# Side-chain swaps in a minibinder against an ABM domain-containing protein

The target was an ABM domain-containing protein from Actinomycetes, possibly a single domain of it.

Target sequence: MIRTILTFTPDPAAIEEIERIYAAGDVLAYSLEQTRALASELAVDIDDPEHPEIVVTALWPDEAAYQEWLDHPRRAAAAPGLPELVGPVGAARRYEVRQRVVKAEDQSVRHDV

Starting binder: HELSEEEKRERRAEYAEKFAEQLPILEELLERLREKGVSDEEYEKYYYYYYFFYSMLFMLNNPGNANYYSLKGIENSYELAKEVASEIRALVQ

Predicted complex (target, then binder):
Amino acid sequence: MIRTILTFTPDPAAIEEIERIYAAGDVLAYSLEQTRALASELAVDIDDPEHPEIVVTALWPDEAAYQEWLDHPRRAAAAPGLPELVGPVGAARRYEVRQRVVKAEDQSVRHDV
Amino acid sequence: HELSEEEKRERRAEYAEKFAEQLPILEELLERLREKGVSDEEYEKYYYYYYFFYSMLFMLNNPGNANYYSLKGIENSYELAKEVASEIRALVQ
Repeated sequence: MIRTILTFTPDPAAIEEIERIYAAGDVLAYSLEQTRALASELAVDIDDPEHPEIVVTALWPDEAAYQEWLDHPRRAAAAPGLPELVGPVGAARRYEVRQRVVKAEDQSVRHDV
Repeated sequence: HELSEEEKRERRAEYAEKFAEQLPILEELLERLREKGVSDEEYEKYYYYYYFFYSMLFMLNNPGNANYYSLKGIENSYELAKEVASEIRALVQ
């Protein structure tokens, strides 16, 4: 099981527009629908408003599942205008999940947005 | 053999040229699609793809973004651009 973390370090003024782009394209949901991805999140730094981070995280059953997203023809198409706001951004960092604990769920389906 | 970093950069530059050639074609096809009188929804669908390919070219021309895309992802996106062009051509004939 692989967790990926893509980190942006934008100007604080760009944060709202970055969030709008991800919402407008439904980028996280699209990746989950098109791949074997298990979960994905976009989170904004709450500790350092002057030098904020945005992290886009995802959970994958294996490296091959993540590679399917990297190779997906619409990955570039999912977030138009994003490159202009985030500047240079490299590859996401990949972590092998060694321990994972979740609270028991009493709901069958949950929508985050 | 695995591609060297220089070979990867050369392949990315080749695709940047391919996208740069494709974008004017898509622009003309979009104008013909508008002249055909398709719905605003259908026009916006194809304009959205064009804007994605434009953003891909912007990223490919920025050295700091070199590792954001896989070469296979770039190749698959270019094939999609040709498919979209073919779809528009069928609609405007």

All structures and outcomes were computed, not measured, with each swap's effect inferred from the predicted interface.

## F52W + K72F

In the binder's second helix, F52 rested on target A77; in its third, K72 lay against target D71. The variant ranked worse and was dropped. It had no reliable pose, perhaps because tryptophan was too bulky or phenylalanine suited the acidic neighbour poorly.

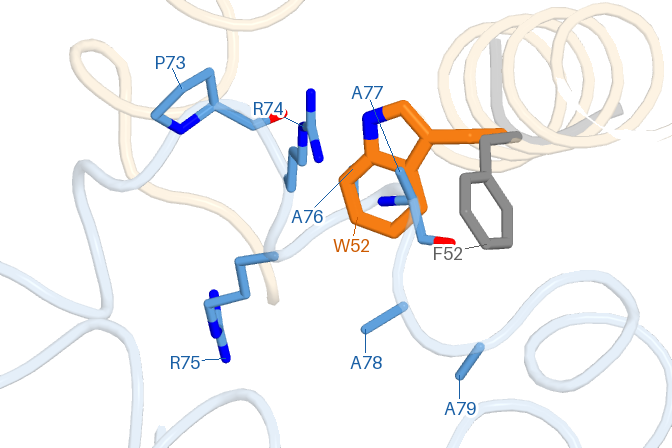
F52W overlaid on the parent's pose near target A76 and A77, with the old side chain gray, the new one orange and target residues blue. In every panel, a dashed line is a polar contact in that particular model; the text goes by what most predictions agree on, which may be fewer bonds.

## M56R + G73R

Binder M56 grazed target A76, while binder G73 lightly touched target L70, D71 and P73. Ranking fell, and no dependable pose emerged. Long, charged arginines may not have fitted these spots.

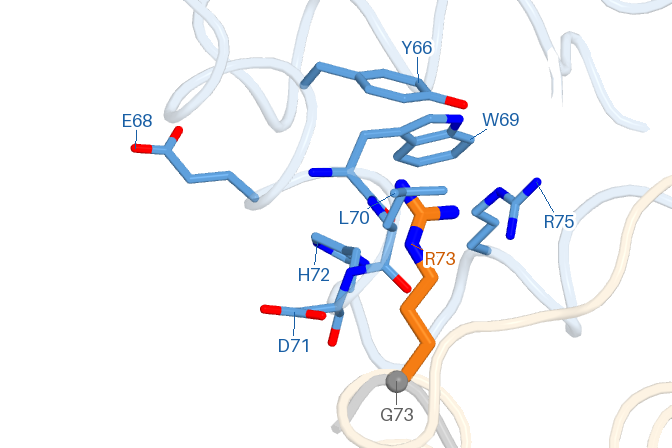
G73R overlaid on the parent's pose near target L70 and D71.

## Y48W + G73K + S77F

Binder Y48 leaned on target P80, G73 skimmed the target around D71, and S77 hydrogen-bonded to the backbone of target P73. This combination also ranked worse, with its placement uncertain. Every swap added bulk, so crowding was plausible.

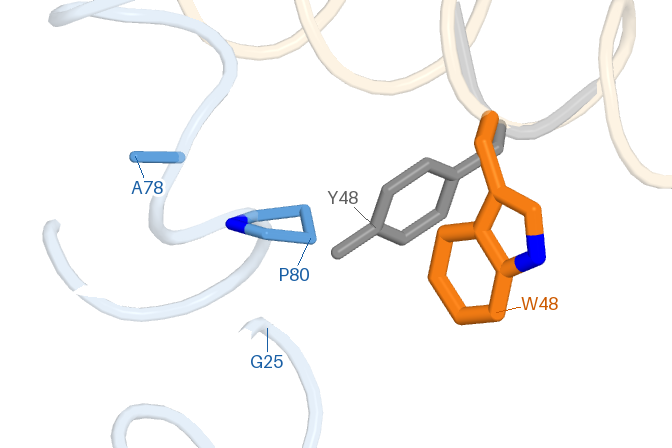
Y48W overlaid on the parent's pose near target A78 and P80.

## N67Q

N67, in the binder loop between the second and third helices, only brushed target A91. The variant ranked better and became the parent. Q67 packed against A91, probably because its extra methylene extended the amide side chain's reach.

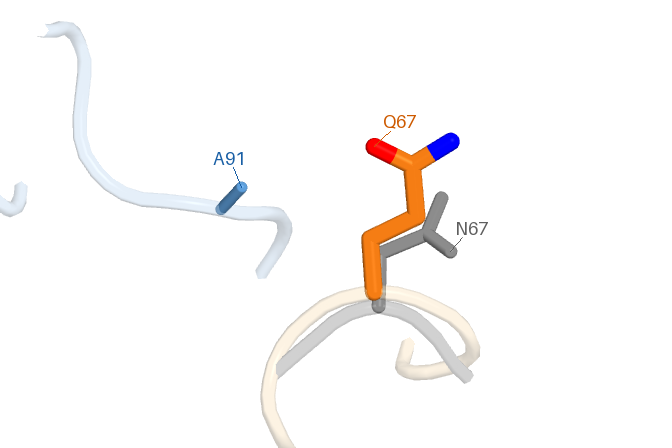
N67Q beside target A91.

## S77T

Binder S77, in the third helix, hydrogen-bonded to the backbone of target P73. Threonine ranked worse. It kept that bond, so the contacts did not explain the decline.

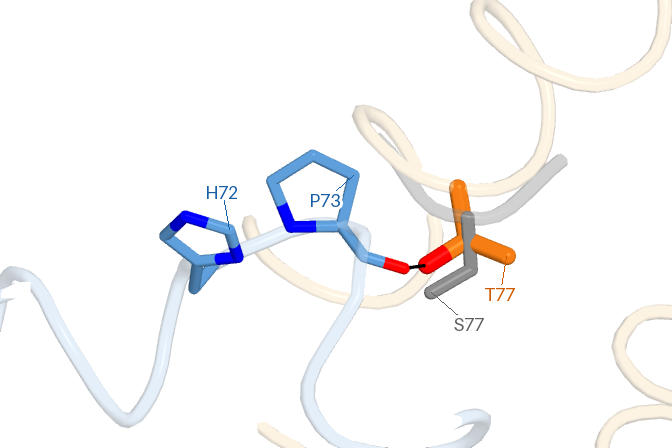
S77T beside target H72 and P73.

## F58M + M59K + K72P

Binder F58 covered target P83 and E84, M59 also met P83, and K72 touched target D71. The result ranked far worse and gave no trustworthy pose. Lysine may have spoiled a nonpolar contact, or proline may have distorted the third helix.

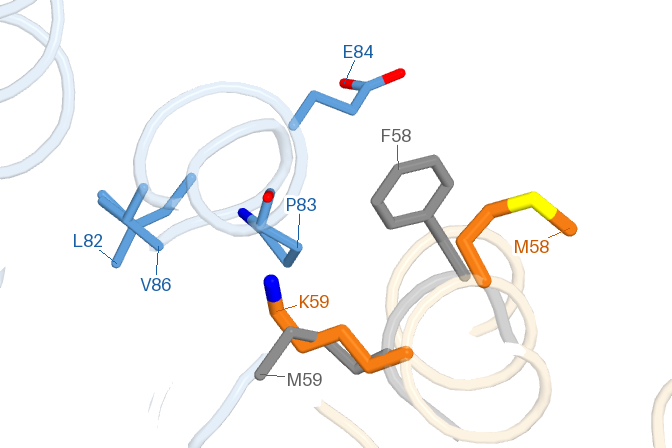
F58M + M59K overlaid on the parent's pose near target P83 and E84.

## Y49D + S55D + N65M

Binder Y49 grazed target R74 in this parent. S55 hydrogen-bonded to the backbone of target G81 and touched P83, while loop residue N65 met target P88 and bonded to V89's backbone. The ranking was essentially unchanged, and the parent stayed.

D49 formed a salt bridge with target R74, and M65 settled against target P83, V86 and V89. D55 kept the backbone bond but sat near the similarly charged target E84, so gains and costs may have cancelled.

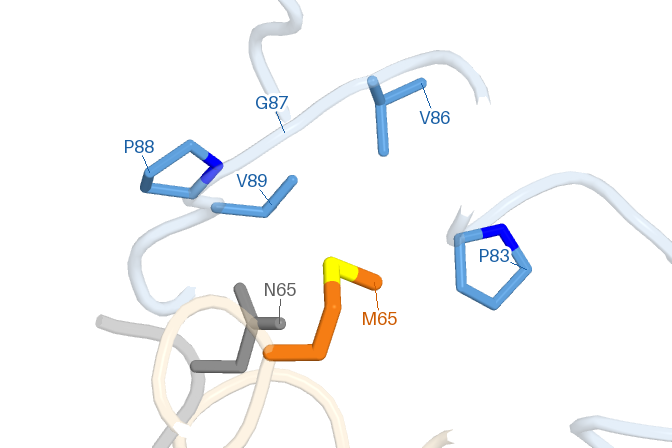
N65M beside target P83, V86 and V89.

## Y69R + S70Q + L80A

In the binder loop, Y69 lay on target A76, and S70 hydrogen-bonded to target D71 and the L70 backbone. Binder L80 rested against target P73 and R74. The swaps ranked far worse, leaving the pose unresolved. Lost packing or disrupted short-range hydrogen bonds could each have contributed.

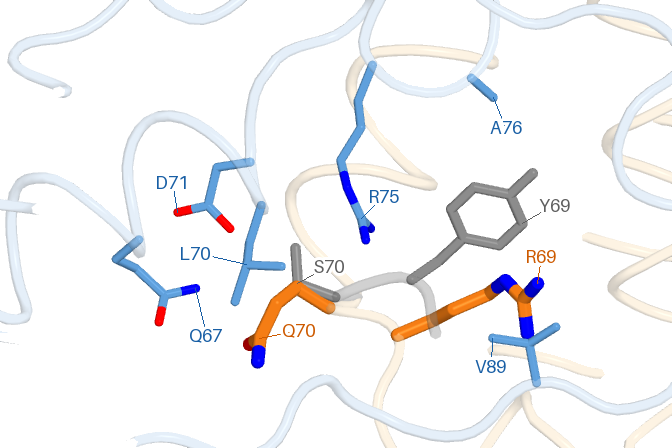
S70Q + Y69R overlaid on the parent's pose near target L70, D71 and A76.

## K72R

Binder K72 lay against target D71. Arginine ranked about level and was not kept. It made the same contact, consistent with either long, positive side chain serving here.

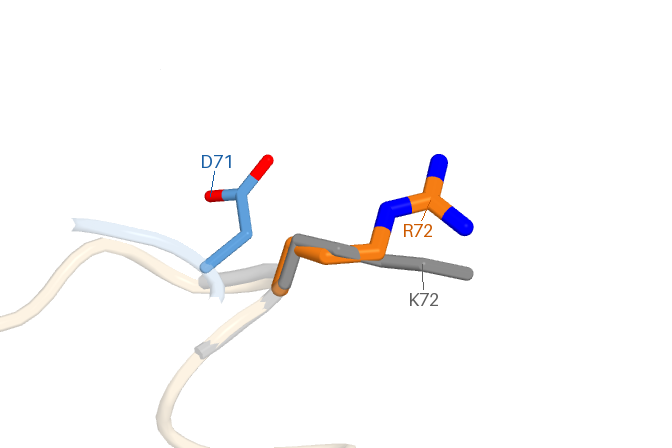
K72R beside target D71.

## Y49D + F52G + N65M

Binder Y49 skimmed target R74, F52 pressed on target A76 and A77, and N65 met target P88 and the V89 backbone. This variant ranked far better and took over as parent.

D49 again paired with target R74, M65 lay on target P83, G87 and P88, and G52 only brushed target A76, A77 and P80. Y49D + N65M had brought no gain alongside S55D, which suggested that removing the F52 ring let the helix seat more comfortably. F52G was never tested alone, however.

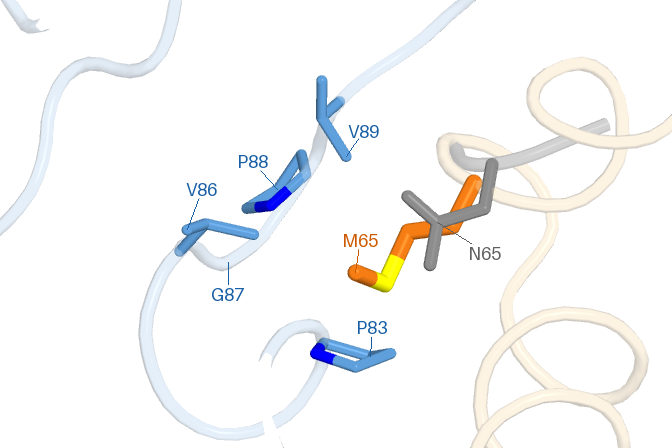
N65M beside target P83, G87 and P88.

## S55I

Binder S55 hydrogen-bonded to the backbone of target G81 and touched P83. With isoleucine, the design ranked worse. I55 packed against target P83 and E84 but could not make the hydrogen bond, and binder F58 and M65 both lost P83. The branched side chain probably displaced its neighbours.

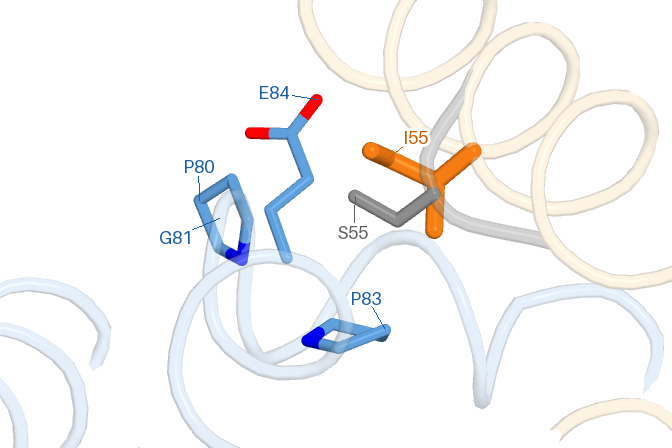
S55I beside target G81, P83 and E84.

## Y48K + N76R + L80K

Binder Y48 sat on target P80, N76 bonded to the backbone of target D71 and touched P73, and L80 covered target P73 and R74. Together the swaps ranked worse.

K48 shifted to target A78, R76 lost the backbone bond, and K80 brought positive charge near target R74. Binder S77 also slipped off target P73. Any of these changes could have hurt.

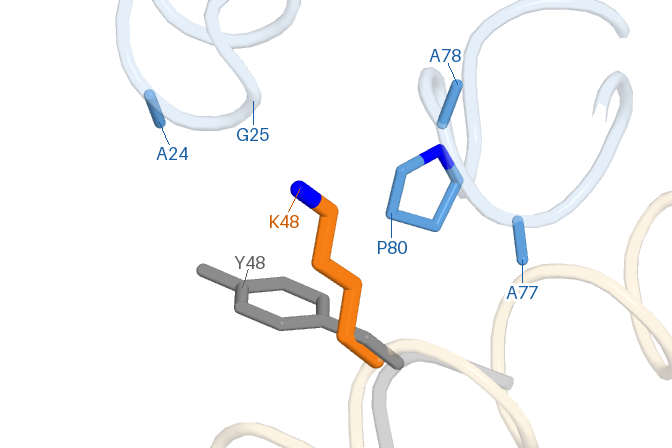
Y48K beside target A78 and P80.

## K72R on the G52 parent

Binder K72 still touched target D71. Once again the ranking held steady, and lysine stayed. R72 kept the contact, while binder S77 lost its bond and packing with target P73, apparently at little cost.

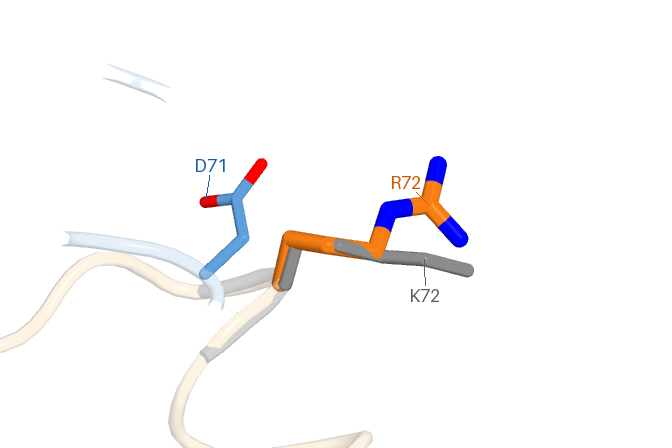
K72R beside target D71.

## M59N + G73K + V84M

Binder M59 rested on target P83, G73 grazed target L70 and D71, and V84, in the third helix, brushed target R74. The variant ranked far worse, without a credible pose. Asparagine may have weakened the nonpolar contact, or lysine may have crowded the space left by glycine.

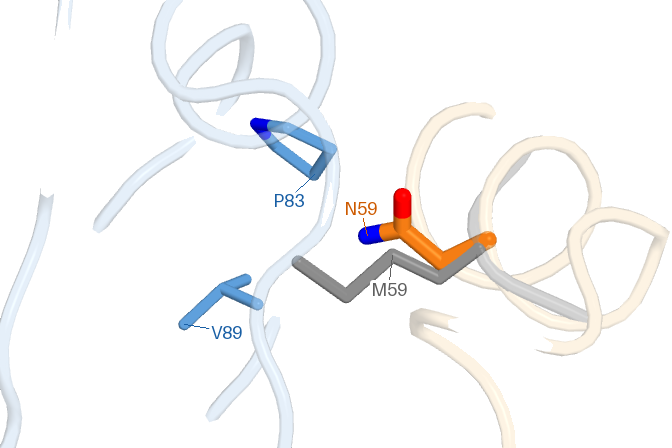
M59N overlaid on the parent's pose near target P83 and V89.

## M59I + G64Y

Binder M59 met target P83, and loop residue G64 lightly touched target V89 and G90. This pair ranked worse. I59 retained P83, while Y64 only grazed target P88. Binder Y68 gained target G90 but lost its packing and backbone bond with target R75, so a shifted loop was a likely cause.

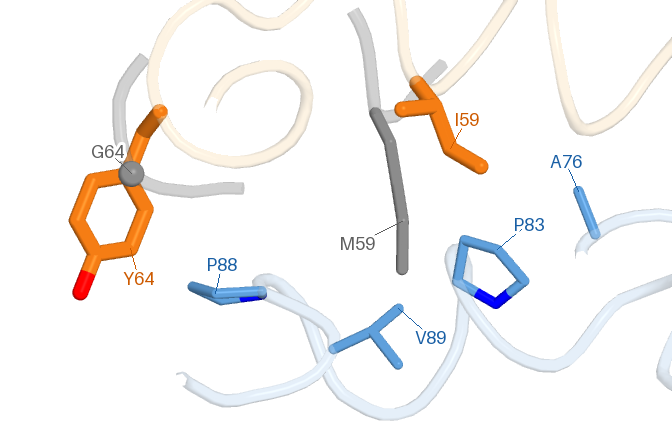
M59I + G64Y beside target P83, P88 and V89.

## Y51K + S55D

In the binder's second helix, Y51 lay on target P80 and G81, while S55 bonded to the G81 backbone and touched target P83. The variant ranked better and was kept.

K51 still packed against target P80, and D55 preserved serine's contacts, this time without a close approach to target E84. Binder M65 lost target P83 and G87, and binder S77 lost its backbone bond. Lysine might have balanced the new negative charge, but the contacts did not clearly explain the gain.

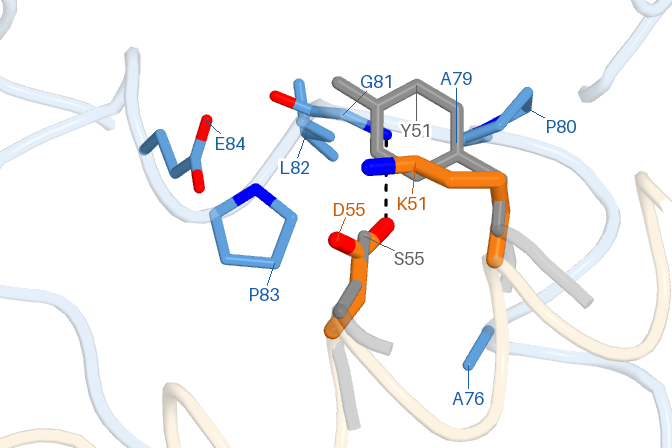
S55D + Y51K beside target P80, G81, P83 and E84.

## The final design

The best design carried Y49D + Y51K + F52G + S55D + N65M + N67Q. It ranked far better than the start, with a confidently predicted interface.

Final binder: HELSEEEKRERRAEYAEKFAEQLPILEELLERLREKGVSDEEYEKYYYDYKGFYDMLFMLNNPGMAQYYSLKGIENSYELAKEVASEIRALVQ

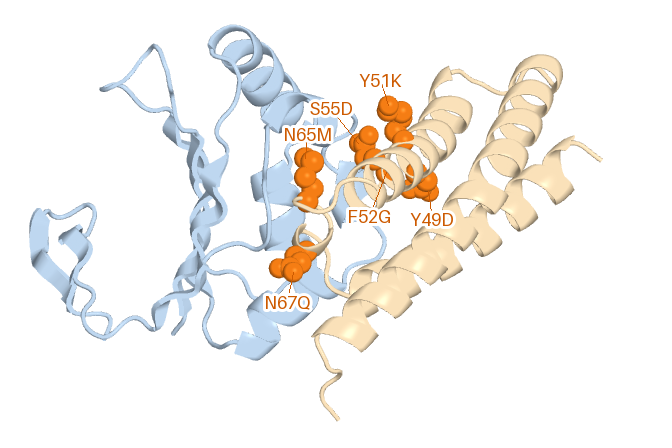
The final complex, with the target pale blue, the binder pale orange and side chains differing from the start shown as orange spheres.

## What the predictions favored

Along the binder's second helix, the predictions favored nonpolar packing on target prolines: Y48 and the aliphatic stem of K51 on P80, and F58 and M59 on P83. The best design also had an acid at binder position 49 facing target R74, glycine at 52, and a small polar residue at 55 bonding to the target G81 backbone.

In the binder loop, aromatic Y68 held target L6, R75 and V89, Y69 covered target A76, and the small S70 hydroxyl bonded to target L70 and D71. Glutamine was preferred to asparagine at 67, although its contact did not persist in the final model. In the third helix, lysine or arginine at 72 suited target D71, N76 bonded to that residue's backbone, and nonpolar L80 covered target P73 and R74.

The predictions disfavored isoleucine at binder position 55 and threonine at 77. Evidence from combined swaps also argued, less firmly, against bulk at 52, 64 or 73, polar residues at 59, and positive charge beside target R74.